Mutational analysis of a nanobody modelled against a Streptomyces RelE/ParE family toxin

The target is a Streptomyces protein of the RelE/ParE family, the toxin component of a type II toxin-antitoxin system. The binder is a 123-residue nanobody. All structures and outcomes described here come from computation, not from measurement.

Target sequence: MTATAPGYTHVFSVEARAEYQGLSPQDRALVDMAVGLLEKDPYPDKGTAPEGPDARRAFINGDLSLRYGVHRHHLVIAEINGRADRDFLFGSDR

Starting nanobody sequence: QVQLVESGGGLVQAGGSLRLSCAASGATDRIGVMTWFRQAPGKEREFVAAVYVESGDTTYLPSVKGRFTISRDNAKNTVYLQMSSLKPEDTAVYYCGGLGLSRGDNYELEFYWGQGTQVTVSS

Residues are numbered sequentially along each chain, not by an antibody scheme. The site on the target comprises a helical surface from P25 to K40, a following stretch from P44 to T48, and a strand and loop from A58 to G62. In the starting model, the nanobody's framework, CDR1 and CDR2 lie against the helical surface, while CDR3 reaches across to pair with the strand. Each trial is compared with the template, the best design up to that point, from which it is made. Mutations always refer to the nanobody.

1. N106D, in CDR3, leaves predicted binding about the same. N106 only brushes target R57 and F59, and the aspartate makes no stable contact, so the added charge appears to find no partner. The starting design remains the template.

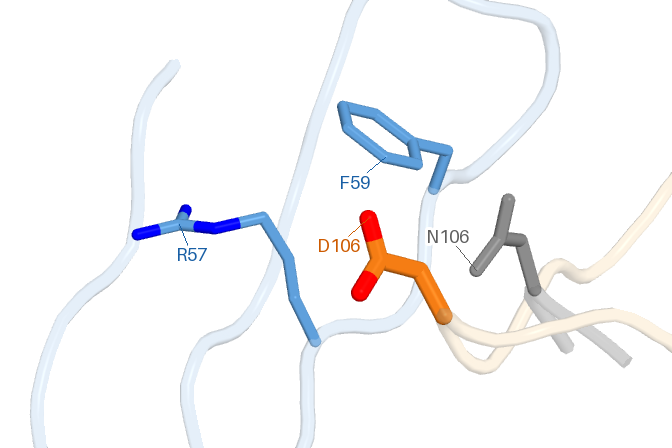
N106D near target R57 and F59, with the old side chain in gray, the new one in orange and target residues in blue. Each close-up shows one of several predicted models, with close polar atoms joined by dashes; the description keeps to bonds found in a majority of the models.

2. S55D with E108R gives a better predicted binder. In CDR2, S55 hardly reaches target K40, whereas D55 packs against it and forms a salt bridge, adding a second carboxylate to the lysine that binder D57 already engages. In CDR3, R108 lies on target F59 as the glutamate did. The new ion pair is a plausible source of the gain, but neither mutation is tested alone. Both enter the template.

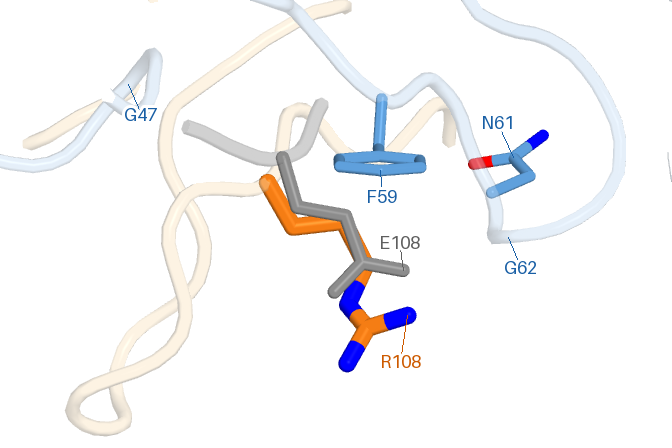
E108R with target G47, F59, N61 and G62.

3. Y52S, L101T, R108Y and F111H together make a far poorer predicted binder, for which no reliable pose emerges. In the template, Y52 of CDR2 covers target G36, L37 and K40. In CDR3, F111 rests on target L30 and M33, R108 rests on F59, and L101 has no stable contact. Replacing Y52 and F111 with smaller, more polar residues may strip cover from the hydrophobic helix face, although the individual effects cannot be separated. The template is kept.

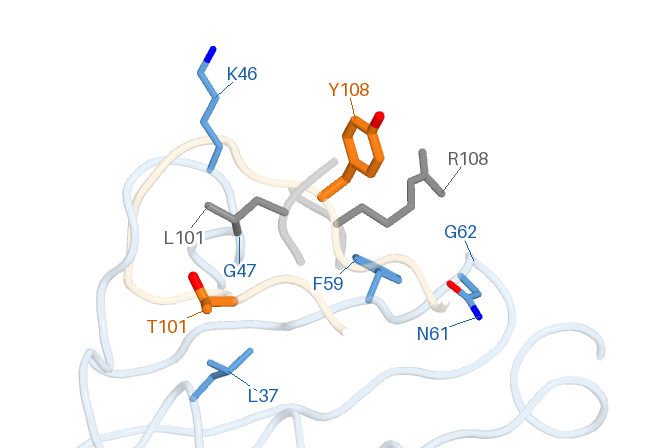
R108Y and L101T, overlaid on the template's pose, with target K46, G47, F59 and N61.

4. With L101T and Y107F, both in CDR3, predicted binding is essentially unchanged. T101 picks up a contact with target K46. F107 keeps the tyrosine's packing on target T48, extends it to A49 and forms a backbone hydrogen bond with K46. These extra contacts bring no evident benefit, and neither mutation is retained.

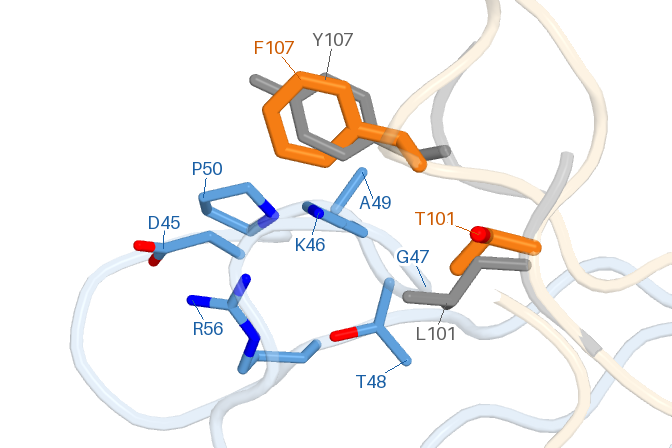
Y107F and L101T with target K46, G47, T48 and A49.

5. L109Y alone yields a better predicted binder. This CDR3 residue pairs with the target strand through backbone hydrogen bonds to F59 and N61, which the mutation preserves. The leucine packs on target A34 and I60, while the tyrosine packs on L37, A58 and I60. The larger ring probably fills the space between helix and strand more completely. Y109 joins the template.

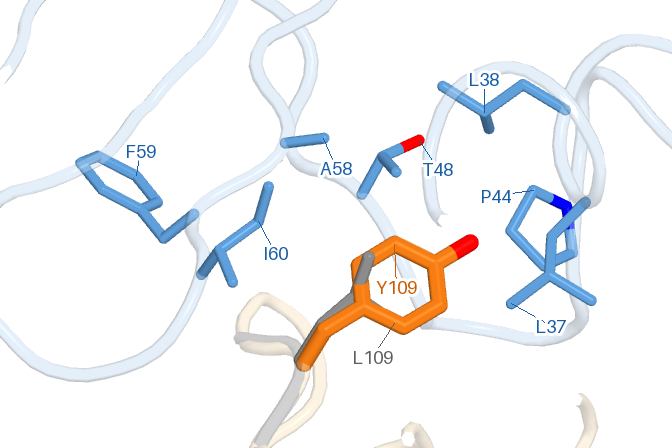
L109Y among target L37, A58, F59 and I60.

6. The combination of G32Y, D55Y, N106K and R108N is neither a better nor a poorer predicted binder. Y32, in CDR1, packs on target L37, which the glycine only grazes. K106 gains packing on target K46 and a backbone hydrogen bond with G47, and N108 stays on F59 while bonding to the backbone of N61 and G62. However, Y55 touches target K40 without a salt bridge, and binder L99 leaves target A34 and L37. Gains and losses may cancel, and the template stands.

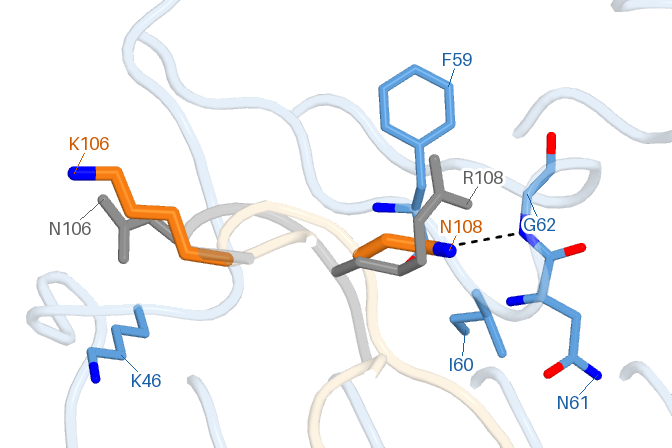
R108N and N106K with target K46, F59, N61 and G62.

7. E54R with Y107L makes no appreciable difference to predicted binding. In CDR2, R54 donates a hydrogen bond to the backbone of target K40, a residue that E54 scarcely touches. L107 trades the tyrosine's contacts with target T48 and A49 for packing on A58 and a backbone hydrogen bond with F59. Position 107 seems able to settle in several ways. Neither mutation is carried forward.

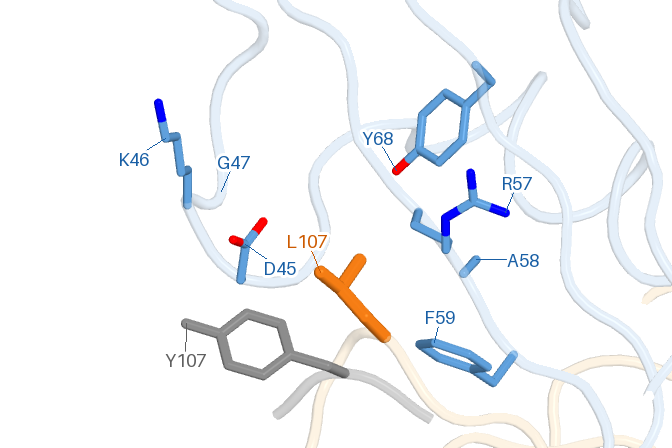
Y107L near target G47, R57, A58 and F59.

8. L101I with Y109L produces a poorer predicted binder. The contact at position 101 merely shifts from target G47 to K46. L109 keeps the backbone bonds and the packing on target I60 but loses L37 and A58. Because this reverses trial 5, loss of the tyrosine ring is the likelier cause. The template retains L101 and Y109.

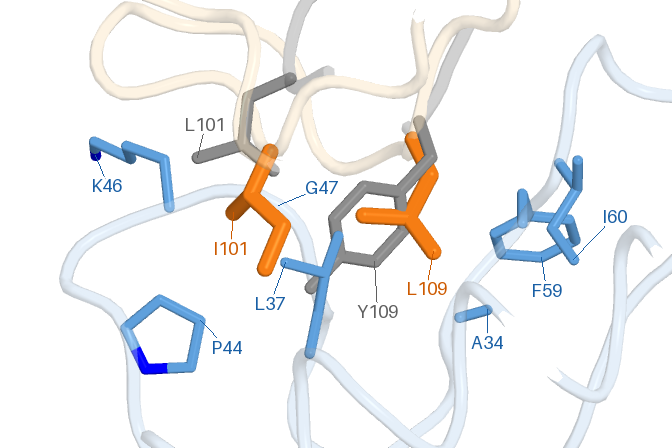
Y109L and L101I with target L37, K46, G47, F59 and I60.

9. G32R and N106D together give a better predicted binder. R32 packs on target L37, presumably through the aliphatic part of its side chain, while D106 has no lasting contact. Elsewhere, binder L101 gains target K46 and Y109 gains G47, but L99 loses A34 and L37, Y107 loses T48, and R30 comes close to the like-charged K46. N106D was neutral in trial 1, which points toward position 32, though that test used a different template. Both mutations are adopted.

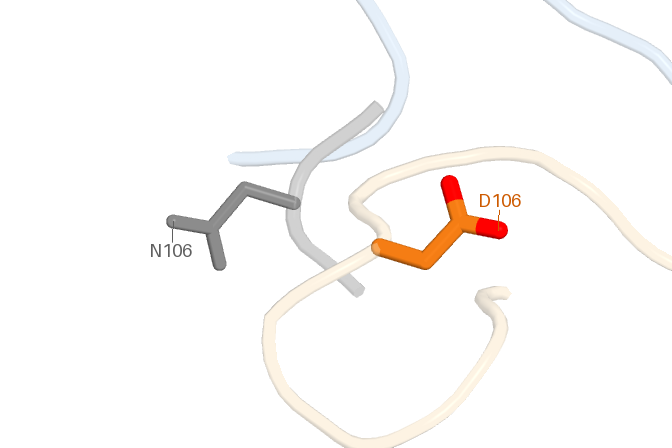
N106D, with the unmutated binder overlaid on the variant's pose and no target residue near enough to draw.

10. F111I is a comparable predicted binder to the template. The isoleucine keeps the packing on target L30 and the backbone hydrogen bond to N61, but no longer reaches M33. Binder Y107 gains contacts with target G47, T48 and A49, while framework W113 loses Q26. A smaller hydrophobic residue apparently suffices here, but the template keeps F111.

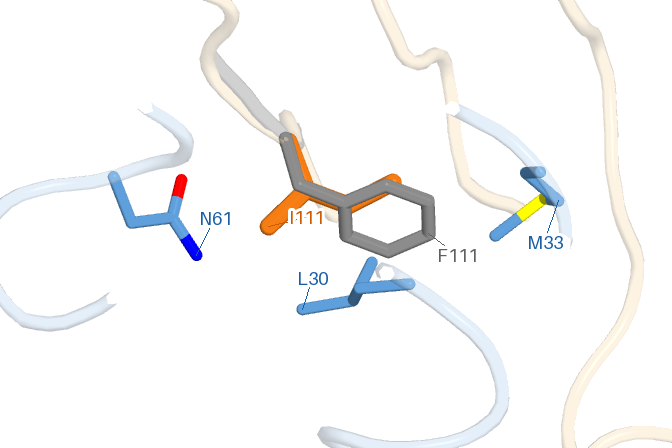
F111I with target L30, M33 and N61.

11. E110K has no clear effect on predicted binding. Glutamate and lysine alike make only marginal contact with target N61, which may be why this CDR3 position tolerates charge reversal. The template is unaltered.

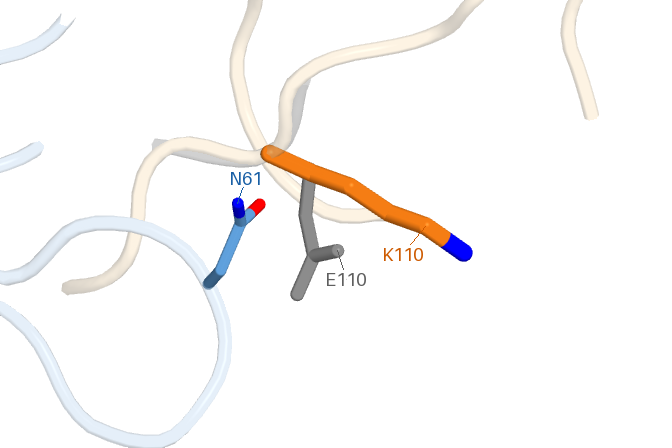
E110K beside target N61.

12. Pairing E54R with F111I again leaves predicted binding level. E54 has no stable contact, and R54 comes only just within reach of target D41. I111 holds target L30 and N61 and gives up M33, as in trial 10. Binder R30 is no longer close to target K46, without apparent benefit. Neither mutation is kept.

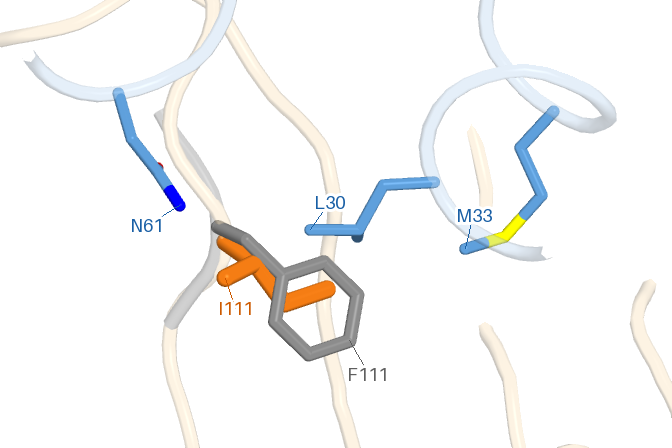
F111I of this pair, with target L30, M33 and N61.

13. R32Y, L101I, Y107S and E110K combine into a better predicted binder. Y32 packs on target L37 and I101 on K46, as their predecessors did, and K110 remains peripheral. S107 gives up the tyrosine's packing on target K46 and only skims G47, T48 and F59. In the resulting model, binder D106 packs on target K46 and forms a backbone hydrogen bond with G47. The smaller neighbor may let it settle there, but the contacts do not single out a cause. All four mutations pass into the template.

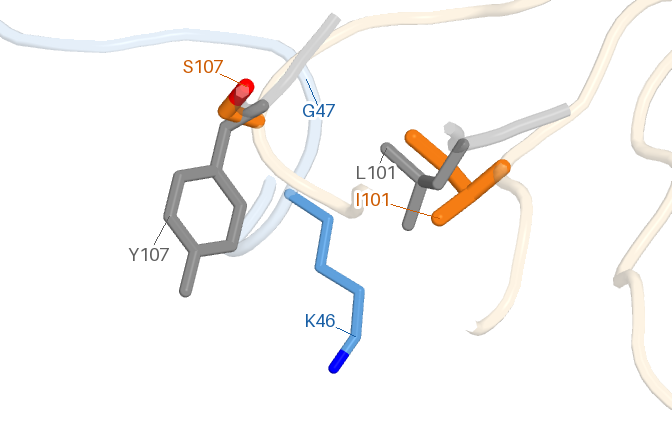
Y107S and L101I with target K46 and G47.

14. Y32G, D57E, D106A and S107T give a far poorer predicted binder, with no dependable pose. The set removes the side chain lying on target L37, lengthens an aspartate that pairs with K40, trims the residue packed on K46 and adds a branch at the lightly engaged position 107. Earlier designs hold a pose with G32, so that reversion alone seems an unlikely explanation. The template is retained.

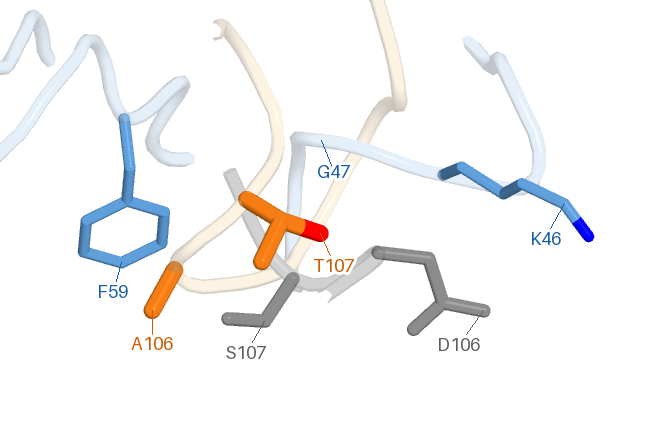
D106A and S107T, overlaid on the template's pose, with target K46, G47 and F59.

15. D106Y with F111T is a far poorer predicted binder. Y106 preserves the aspartate's contacts with target K46 and G47. T111 touches target L30 and N61 but loses M33 and the backbone hydrogen bond to N61, and binder R108 also loses its bond to that residue. Since isoleucine gives up M33 without penalty, the lost bonds and a polar group beside L30 are more likely causes, although Y106 may contribute. Both mutations are discarded.

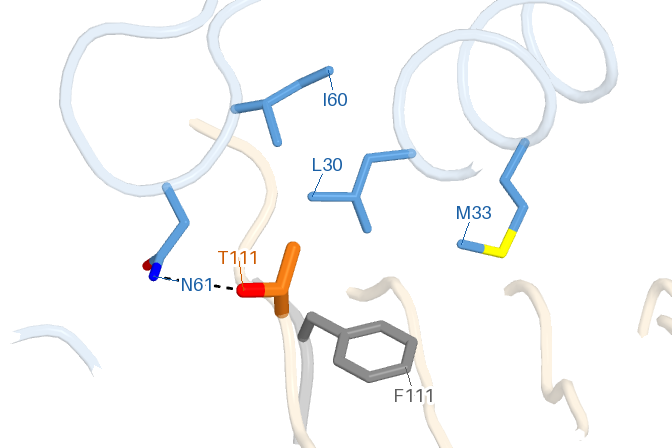
F111T with target L30, M33, I60 and N61.

16. Y52F with D106Q leaves predicted binding much as it was. F52 lacks the tyrosine's hydrogen bond to the backbone of target M33 but still covers G36, L37 and K40, suggesting that the ring matters more than the hydroxyl. Q106 reproduces the contacts with target K46 and G47, and framework F37 gains Q26. The template does not change.

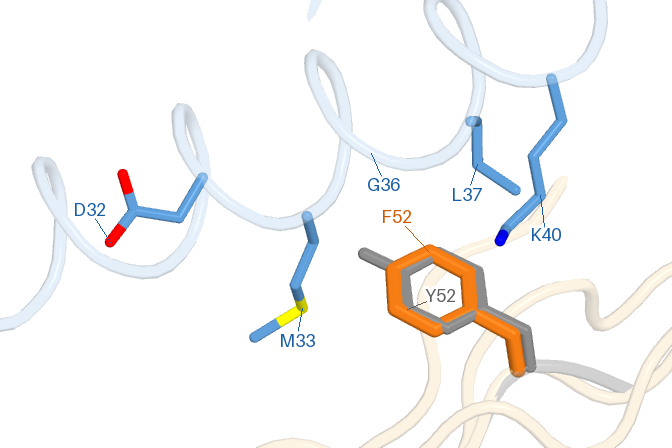
Y52F with target M33, G36, L37 and K40.

17. Y32Q gives an equivalent predicted binder. Glutamine packs on target L37 as tyrosine and arginine do, so this contact does not appear to require an aromatic ring. Y32 stays in the template.

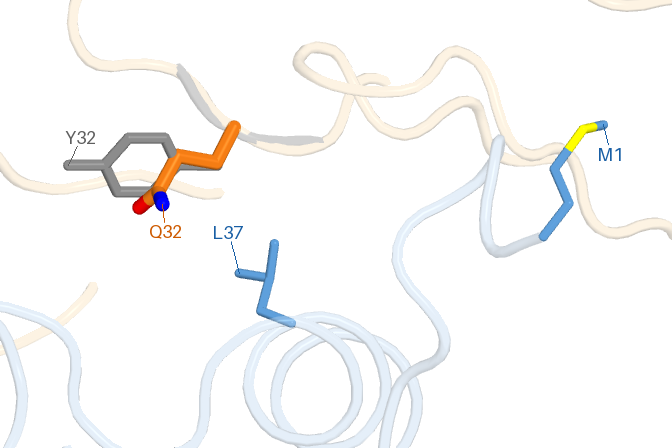
Y32Q with target M1 and L37.

The best design overall is that of trial 13, which differs from the start by G32Y, S55D, L101I, N106D, Y107S, E108R, L109Y and E110K. It is a far better predicted binder than the starting nanobody, and its interface is modelled with confidence.

Final nanobody sequence: QVQLVESGGGLVQAGGSLRLSCAASGATDRIYVMTWFRQAPGKEREFVAAVYVEDGDTTYLPSVKGRFTISRDNAKNTVYLQMSSLKPEDTAVYYCGGLGISRGDDSRYKFYWGQGTQVTVSS

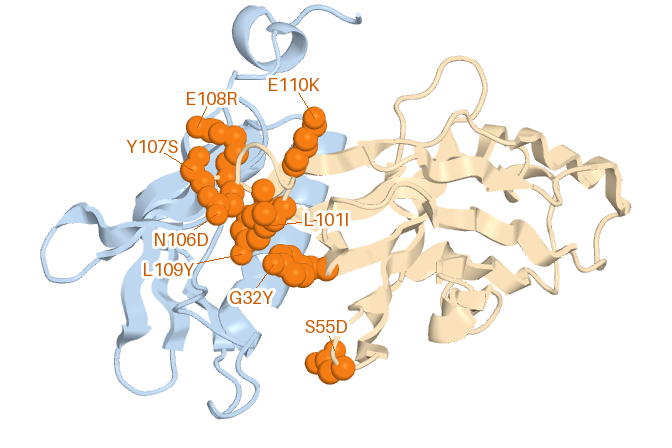
The final complex, with the target in pale blue, the nanobody in pale orange and side chains that differ from the start as orange spheres.

The predictions favor a binder that covers the target's hydrophobic helix face and pairs its CDR3 backbone with target F59 and N61. The clearest preference is for tyrosine over leucine at binder position 109, between target L37 and I60. Position 111 suits a hydrophobic residue, phenylalanine or isoleucine, on target L30, and position 52 suits an aromatic ring over G36 and L37. The best model also places aspartates at 55 and 57 around target K40, arginine at 108 on F59, and a side chain at 32 long enough to reach L37. Binder V33, T35, F37, F47 and L99, never varied, cover target A29 and M33. Positions 54, 101, 107 and 110 appear comparatively tolerant. The predictions argue against returning to leucine at 109 and, on the evidence of combined mutations only, against small or polar residues at 52 and 111 and changes that disturb the hydrogen bonds to target N61.